Designing a minibinder against HmuV

An arginine on a target helix marks this site, hydrogen bonding to the backbone at the end of the binder's first helix. The target is the hemin import ATP-binding protein HmuV from Actinomycetes, or possibly one domain of it, and the binder has 64 residues. Every structure and binding outcome here comes from computation, with nothing measured in the laboratory.

Target sequence: MRVEADGLGWDADGQVILSDVTTVLEPGAFTAVVGPNGSGKTTLLHLVAGLRRPARGLVRLDGVPVHALSARRRARQVALLEQHPDTTLEVTVRQVVALGRIPHVGRWPGARDPGAGLVEEAMRRVEVHHLADRSWASLSGGERQRTHLARALAQEPGLLLLDEPTNHLDLRHQIALLSSVSRLGLTTLAVLHDLDLAAAFCPRILVLSQGRLVAAGPTQGVLDGHLVEEVFGVRAAVTHTDRLRVAWSLPEGPTP

Starting binder: MLTRKELIELLKLINGEGPQNGFKITLGTEDIDVELTYDEIEDISDEQFEKLSKFLVKHLEKYK

Predicted complex (target, then binder):
């Protein structure tokens, strides 16, 4: 899915949160969104998802304005993974993943649709199929996150949106999740806080600062020590060894 | 039948917590196209609530 953001602006409570964000996601691209807290990363993700109507500009999915799509058509094309609360409901992993089939109900006439096979396949792709009959409440945070990724895959999306998907995971689970996403081949936009993870997994990057897109393109060409210092206020070495790496440095002296 | 609280919990499994201001829940089905905040779900008609609840319970039972 090709995604076009054209002159995006968004305001909240009399404040400009995003200003003139213009960019394109090419089909199959895995793009990171990075920037300081409050730079507008989550807002950009929600505008692209069609969950917020921009104050200025528009978003197009394969040439179609996202707000021209019905909720059902949008849910068939866009899957969003964000923070999910615990629930008191008695549901299994299979049942949570099957929630991703809701946008497709009624597309296949007959007693049985192909959705059951797609639910099982989604669980296999993220390695939770062995947990399918387990209670949701019994899962670890990493298992819940992989289950939510399976739910998103069950939607059969053209665009995958990830809002801090590695948050609260240990390093092993962060790497496993991003590795799974990179193998999907889906057009993906992920808000990441860790620049080294963005460098490792995301061939393209968007850099936000104070609601503006200050850099965009191939991650290797965009990330450098100058950009990291200007945007994040941290000295860092950006190198390419076995992969693109970002290694921040300790401050040289006390900050008052 | 789900309670309204249970319906909101189930929708949060689909859509997440959402932003504090202006997040809308999207539940696209054949007969149900809903773009509401979680607060707006508390105030939907009993008829709409029953349709959503019946649909979601039936869907979950298929995958039990």
């Amino acid at each position: 899915m090709r995604v076009e953001a054209d002159g995006l602006g968004w305001d909240a409570d009399g404040q400009v949160i995003l200003s003139d964000v213009t960019t394109v996601l090419e089909p199959g691209a895995f793009t990171a969104v990075v920037g300081p807290n409050g730079s507008g990363k989550t807002t950009l993700l929600h505008l692209v998802a069609g969950l917020r109507r921009p104050a200025r500009g528009l978003v197009r999915l394969d040439g179609v304005p996202v707000h021209a799509l019905s909720a059902r058509r949008r849910a068939r094309q866009v899957a969003l993974l964000e923070q999910h609360p615990d629930t008191t409901l008695e549901v299994t992993v299979r049942q949570v993943v099957a929630l991703g089939r809701i946008p497709h109900v009624g597309r296949w006439p007959g007693a049985r649709d192909p959705g059951a096979g797609l639910v099982e396949e989604a669980m296999r792709r993220v390695e939770v199929h062995h947990l399918a009959d387990r209670s949701w409440a019994s899962l670890s945070g990493g298992e819940r996150q992989r289950t939510h990724l399976a739910r998103a895959l069950a939607q059969e999306p053209g665009l995958l949106l990830l809002d801090e998907p590695t948050n609260h995971l240990d390093l092993r689970h962060q790497i496993a999740l991003l590795s799974s996403v990179s193998r999907l081949g889906l057009t993906t936009l992920a808000v990441l806080h860790d620049l080294d993870l963005a460098a490792a997994f995301c061939p393209r990057i968007l850099v936000l600062s104070q609601g503006r897109l200050v850099a965009a393109g191939p991650t290797q060409g965009v990330l450098d020590g100058h950009l990291v210092e200007e945007v994040f206020g941290v000295r860092a070495a950006v190198t390419h060894t076995d992969r693109l790496r970002v290694a921040w440095s300790l401050p040289e002296g006390p900050t008052p | 039948m789900l309670t309204r609280k249970e319906l909101i919990e189930l929708l949060k499994l689909i859509n997440g917590e959402g932003p504090q201001n202006g997040f809308k829940i999207t539940l696209g089905t054949e007969d149900i196209d809903v773009e509401l905040t979680y607060d707006e779900i508390e105030d939907i008609s009993d008829e709409q609530f029953e349709k959503l609840s019946k649909f979601l319970v039936k869907h979950l039972e298929k995958y039990k």

Each trial swaps binder residues in the current lead, initially the starting design, and is judged against it. Swaps carry forward only when the lead changes.

Trial 1 swaps Phe23 to Ala and Gly28 to Trp. Phe23 rests on target Leu51, while Gly28, in the first strand, grazes target Arg72, Ile102 and Pro103. Predicted affinity is about the same. Trp28 lies against those residues and target Ala75, but Ala23 has no stable partner, so gain and loss may cancel.

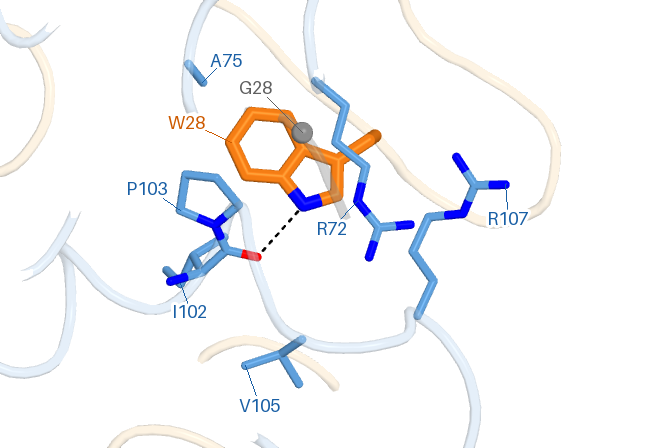
Gly28 to Trp near target Arg72, Ile102 and Pro103, with the old binder overlaid on the new pose, the old residue gray, the new orange and the target's blue. Dashes in these pictures mark polar contacts in a single prediction; the text counts only contacts that most of the models share.

Trial 2 combines Leu10 to Phe, Gly28 to Asp and Glu35 to Lys. Leu10, in the first helix, contacts target Leu89 and Leu99, and Glu35, in the second strand, pairs with target Arg74. Computed binding goes down. Phe10 adds target Val91 and Asp28 meets target Arg72, but the salt bridge disappears. A positive charge facing Arg74 is one plausible cause.

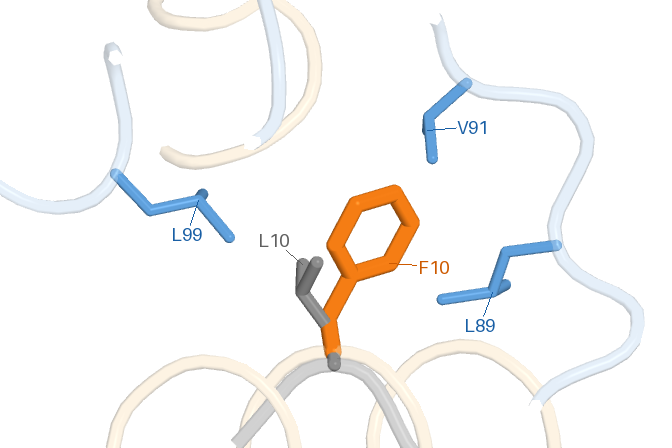
Leu10 to Phe with target Leu89, Val91 and Leu99.

Trial 3 makes Leu13 to Trp, Glu30 to Leu and Phe55 to Tyr. Leu13 sits among target Thr87, Leu99 and Trp136, loop residue Glu30 skims the surface, and Phe55, in the second helix, touches target Ile102. The design underperforms in silico. Trp13 spreads widely, but nearby backbone bonds to target His84 and Arg151 are lost, and Tyr55 leaves Ile102. The large indole may displace the helix end.

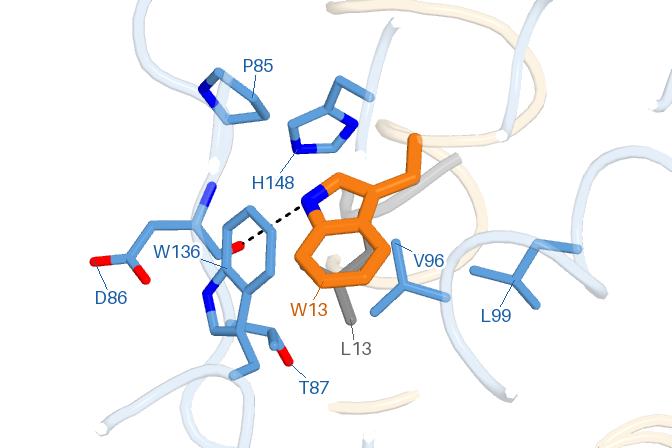
Leu13 to Trp with target Thr87, Leu99 and Trp136.

Trial 4 swaps Ile14 to Ala, Phe23 to Asn and Thr29 to Ser. Ile14 contacts target Leu99 and Arg151, Phe23 meets target Leu51, and Thr29 brushes target Arg72 and Ile102. Computed binding goes up, and this becomes the current lead. Ala14 keeps its partners and Ser29 reaches target Val105. Binder Gly16 gains a backbone bond to target Glu82, and binder Glu30 engages target Arg76 and Val105. Smaller side chains may let both loops settle closer, though no swap is isolated.

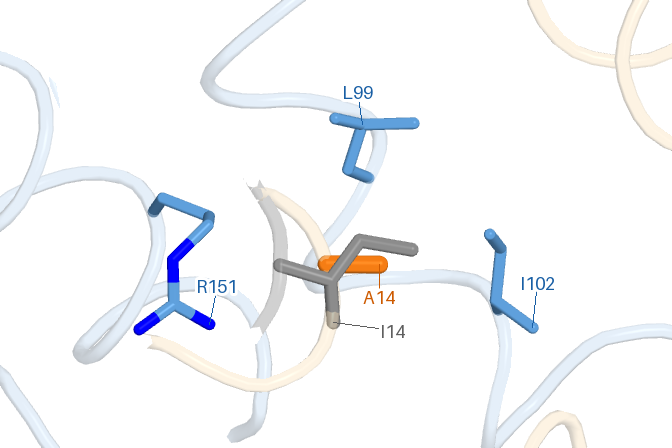
Ile14 to Ala with target Leu99, Ile102 and Arg151.

Trial 5 pairs Asn15 to His with Gly16 to Ser, where the first helix runs into a loop. Asn15 grazes target Leu80, and the Gly16 backbone bonds to target Glu82 and His84. Predicted affinity is lower. His15 finds no partner, while Ser16 bonds to target Leu80, His84 and Arg151 but loses Glu82. The loop may need a shape that glycine adopts most easily.

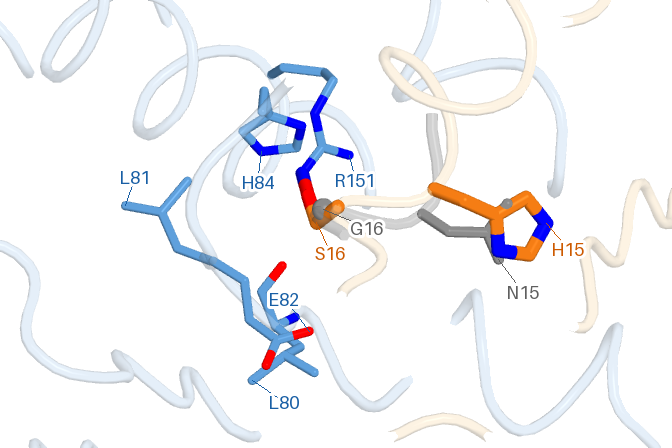
Gly16 to Ser and Asn15 to His with target Leu80, Glu82, His84 and Arg151.

Trial 6 tries Glu9 to Tyr and Gly28 to Phe. Glu9, in the first helix, hydrogen bonds to target Thr87 and Thr88, whereas Gly28 makes little contact. Computed binding holds roughly level. Tyr9 bonds to target Pro85 and Trp136, and Phe28 leans on target Arg72, perhaps exchanging one workable arrangement for another.

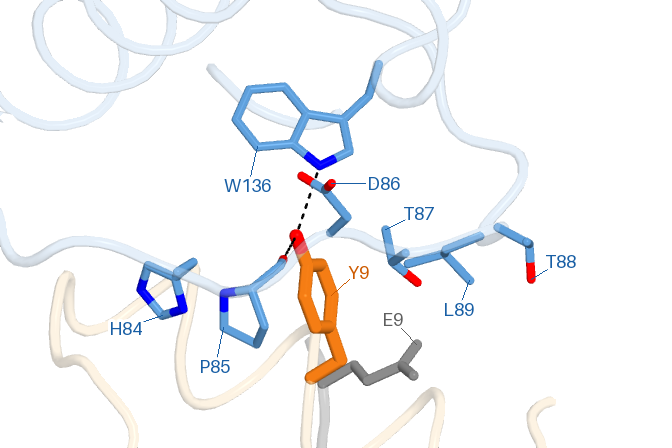
Glu9 to Tyr with target Pro85, Thr87 and Trp136.

Trial 7 swaps Gly16 to Leu and Asn23 to Gln. Gly16 bonds to target Glu82 and His84, and Asn23 lies loosely by target His46, Leu51 and Arg52. The pair is expected to reduce affinity. Leu16 gives up those bonds and meets target Ile102 and Pro103 instead, suggesting that its bulk repositions the loop.

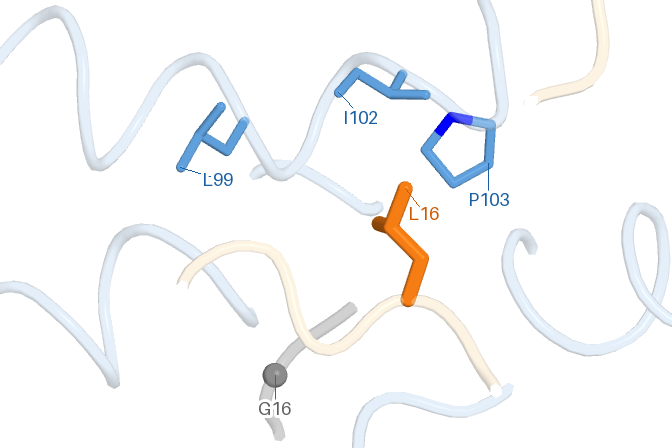
Gly16 to Leu with target Ile102 and Pro103, the old binder overlaid on the new pose.

Trial 8 changes only Gly28 to Glu, where glycine lightly touches target Arg72. Computed binding goes down. Glu28 bonds to the backbone of Arg72 without pairing with its charge, and binder Glu30 loses its salt bridge to target Arg76. An extra acid may disturb a neighbor that is already well placed.

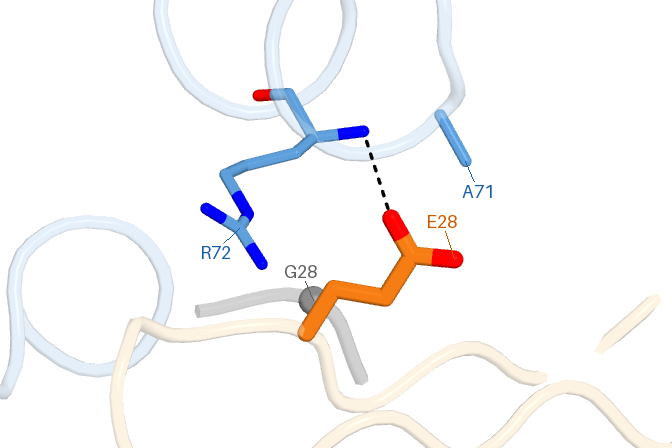
Gly28 to Glu with target Ala71 and Arg72.

Trial 9 swaps Tyr63 to His at the end of the second helix, where tyrosine covers target Ala98, Gly115, Ala116 and Val119. The variant underperforms in silico. His63 retains only Ala98 and Ala116, so the smaller, more polar ring probably covers this nonpolar patch less well.

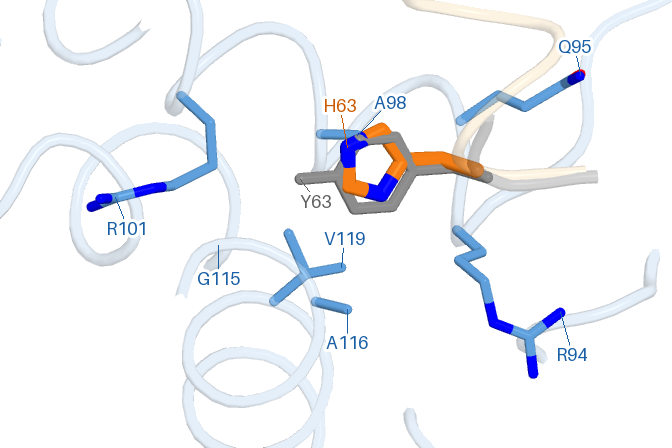
Tyr63 to His with target Ala98, Ala116 and Val119.

Trial 10 combines Glu17 to Gln and Gly28 to Ala. Loop residue Glu17 skims target Glu82, Gln83 and His84, and Gly28 grazes target Arg72. Predicted affinity is higher, and both swaps enter the current lead. Ala28 fits against target Ala71 and Arg72, and binder Lys24 reaches target Leu51, while Gln17 remains loosely engaged. The added methyl, the removal of a negative charge near Glu82, or both could be responsible.

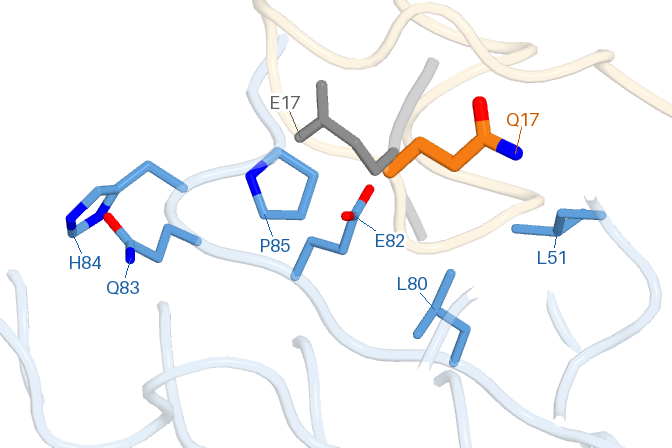
Glu17 to Gln with target Leu51, Leu80 and Glu82.

Trial 11 tests Tyr63 to Leu, again replacing the ring on the target patch around Ala98 and Val119. The swap is expected to reduce affinity. Leu63 touches target Gln95 and Ala98 but misses Gly115, Ala116 and Val119, and binder Lys62 loses its salt bridge to target Asp113. Hydrophobicity without reach seems insufficient.

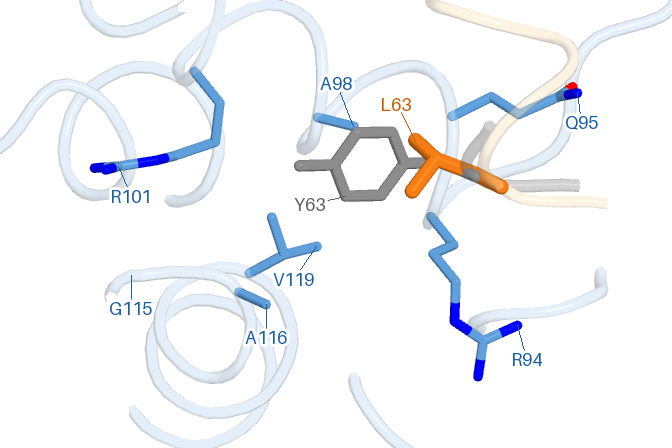
Tyr63 to Leu with target Gln95, Ala98 and Val119.

Trial 12 swaps Gly16 to Thr and Gly22 to Asp in the same loop. Gly16 bonds to the backbone of target Glu82, and Gly22 brushes target Arg52. Computed binding goes down. Thr16 moves to target Pro103 and Gln155, Asp22 has no lasting contact, and binder Leu13 and Ala14 lose their bonds to target Arg151. This again suggests a need for Gly16, although it is never replaced alone.

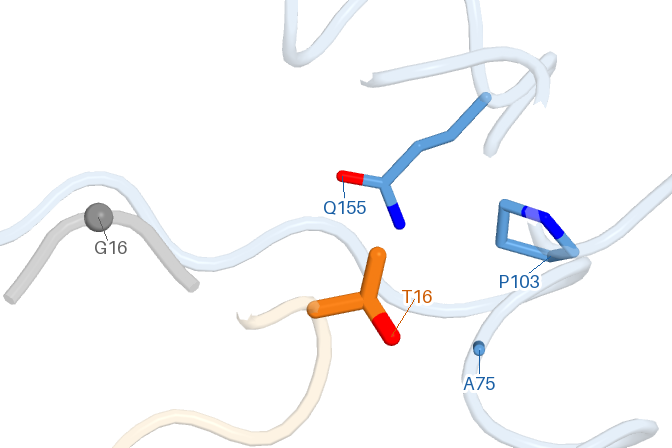
Gly16 to Thr with target Pro103 and Gln155, the old binder overlaid on the new pose.

Trial 13 makes Lys24 to His, Ala28 to Ile and Leu60 to Ile. Lys24 contacts target Leu51, Ala28 meets target Ala71 and Arg72, and Leu60, in the second helix, holds target Gln95. Predicted affinity is lower. Both isoleucines keep the old partners, but His24 hardly reaches Leu51, and binder Asn23 loses hydrogen bonds to target His46 and Arg52. Loosening at that edge may explain the result.

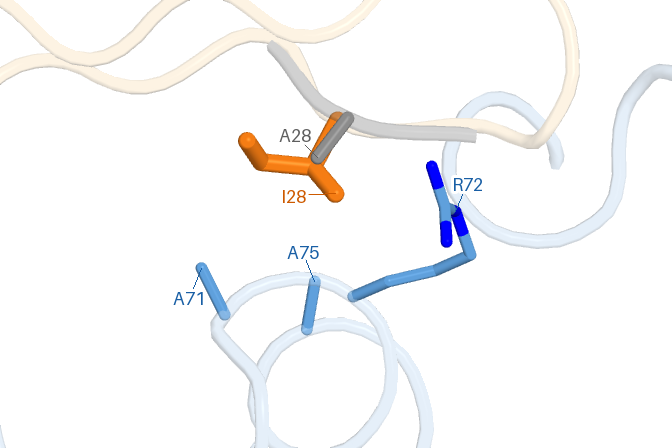
Ala28 to Ile with target Ala71, Arg72 and Ala75.

Trial 14 changes Asn23 to Glu, where asparagine bonds to target His46 and Arg52 and touches Leu51. The design performs about equally in silico. Glu23 forms a salt bridge with Arg52, which may compensate for the contacts it gives up.

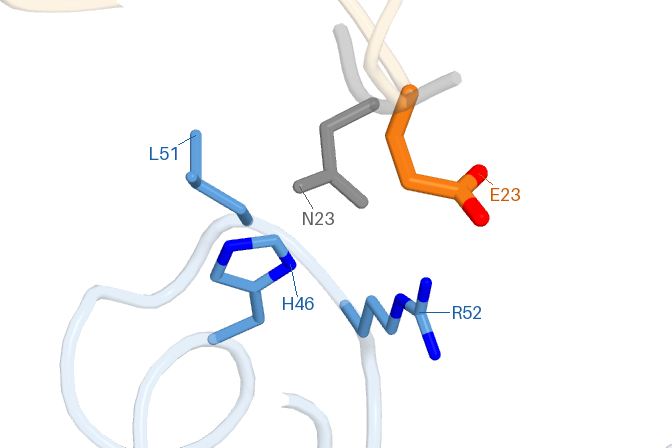
Asn23 to Glu with target His46, Leu51 and Arg52.

Trial 15 restores starting residues with Asn23 to Phe and Ser29 to Thr. Asn23 bonds to target His46 and Arg52, and Ser29 lies against target Pro103 and Val105. This version underperforms in silico. Phe23 touches only target Leu51, and Thr29 only Val105. A phenyl ring cannot replace the amide's hydrogen bonds, which is probably part of the cost.

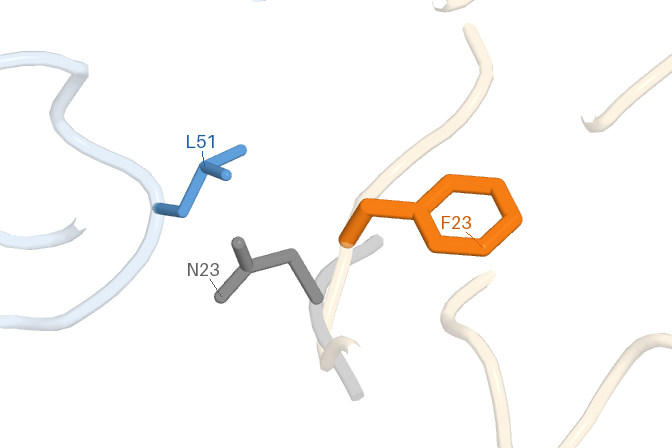
Asn23 to Phe with target Leu51, the old binder overlaid on the new pose.

Trial 16 swaps Gly18 to Lys at a loop position whose backbone bonds to target Glu82. It outperforms the current lead in silico and replaces it. Lys18 keeps the bond and also rests against Glu82, while binder Gln17 settles onto target Leu51 and Leu80. Added contact and a positive charge near an acid probably help, though no salt bridge appears.

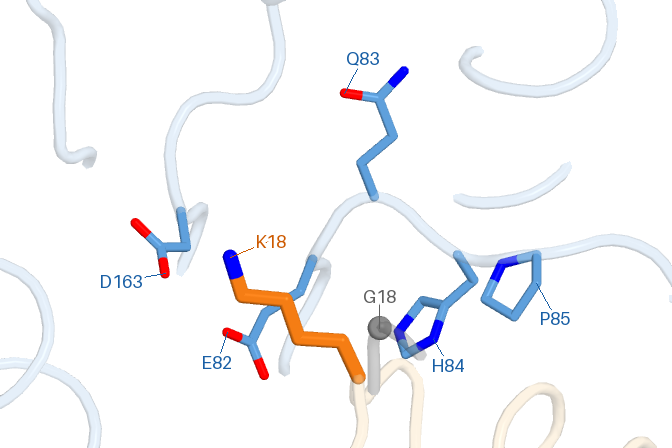
Gly18 to Lys with target Glu82, His84 and Asp163.

Trial 17 tries Glu6 to Lys in the first helix, where glutamate leans on target Leu89. Predicted affinity is essentially unchanged. Lys6 makes the same contact, suggesting that the hydrocarbon stem matters more here than the charge.

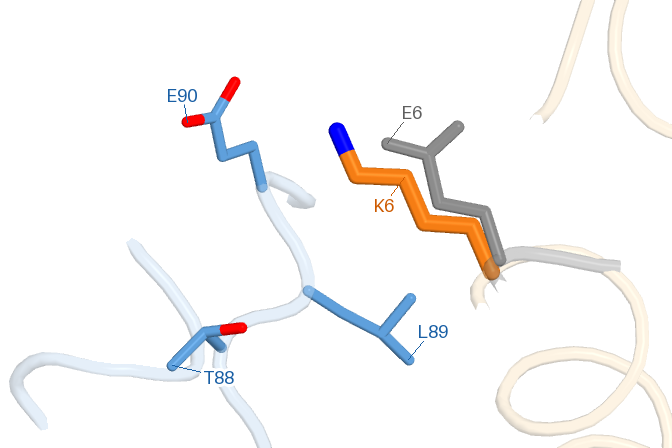
Glu6 to Lys with target Thr88, Leu89 and Glu90.

Trial 18 swaps Tyr63 to Trp over target Ala98, Gly115, Ala116 and Val119. Computed binding stays about the same. Trp63 preserves those contacts and adds target Arg94 and Gln95, so covering the original patch appears to be enough.

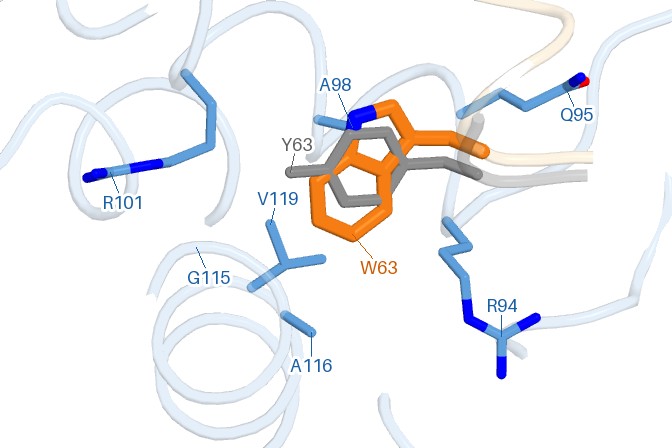
Tyr63 to Trp with target Arg94, Ala98 and Val119.

The best design overall comes from trial 16 and carries Ile14 to Ala, Glu17 to Gln, Gly18 to Lys, Phe23 to Asn, Gly28 to Ala and Thr29 to Ser. Its predicted affinity is far higher than the starting design's, and its interface is modelled with confidence.

Final binder: MLTRKELIELLKLANGQKPQNGNKITLASEDIDVELTYDEIEDISDEQFEKLSKFLVKHLEKYK

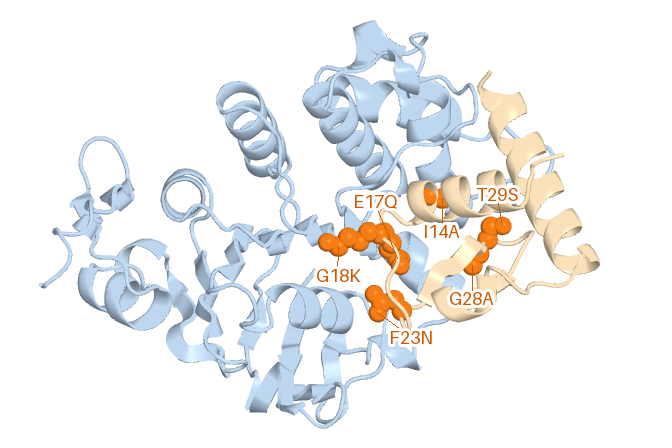
The final complex, with the target pale blue, the binder pale orange and side chains that differ from the start as orange spheres.

The predictions favor a binder whose backbone lies close to target Arg151 and Glu82. On the binder, that means Leu13, a small residue at 14, glycine at 16, neutral Gln17 and Lys18. They also favor a polar side chain at 23 facing target Arg52, compact Ala28 and Ser29, and acids at 30 and 35 facing target Arg72, Arg76 and Arg74. Binder Leu10 covers target Leu89, binder Leu27, Phe55 and His59 surround target Ile102, and position 63 needs a large aromatic, tyrosine or tryptophan.

Single swaps argue against glutamate at binder position 28 and smaller side chains at 63. Combined swaps argue, less certainly, against replacing Gly16, putting tryptophan at 13, returning phenylalanine to 23 or reversing the charge at 35.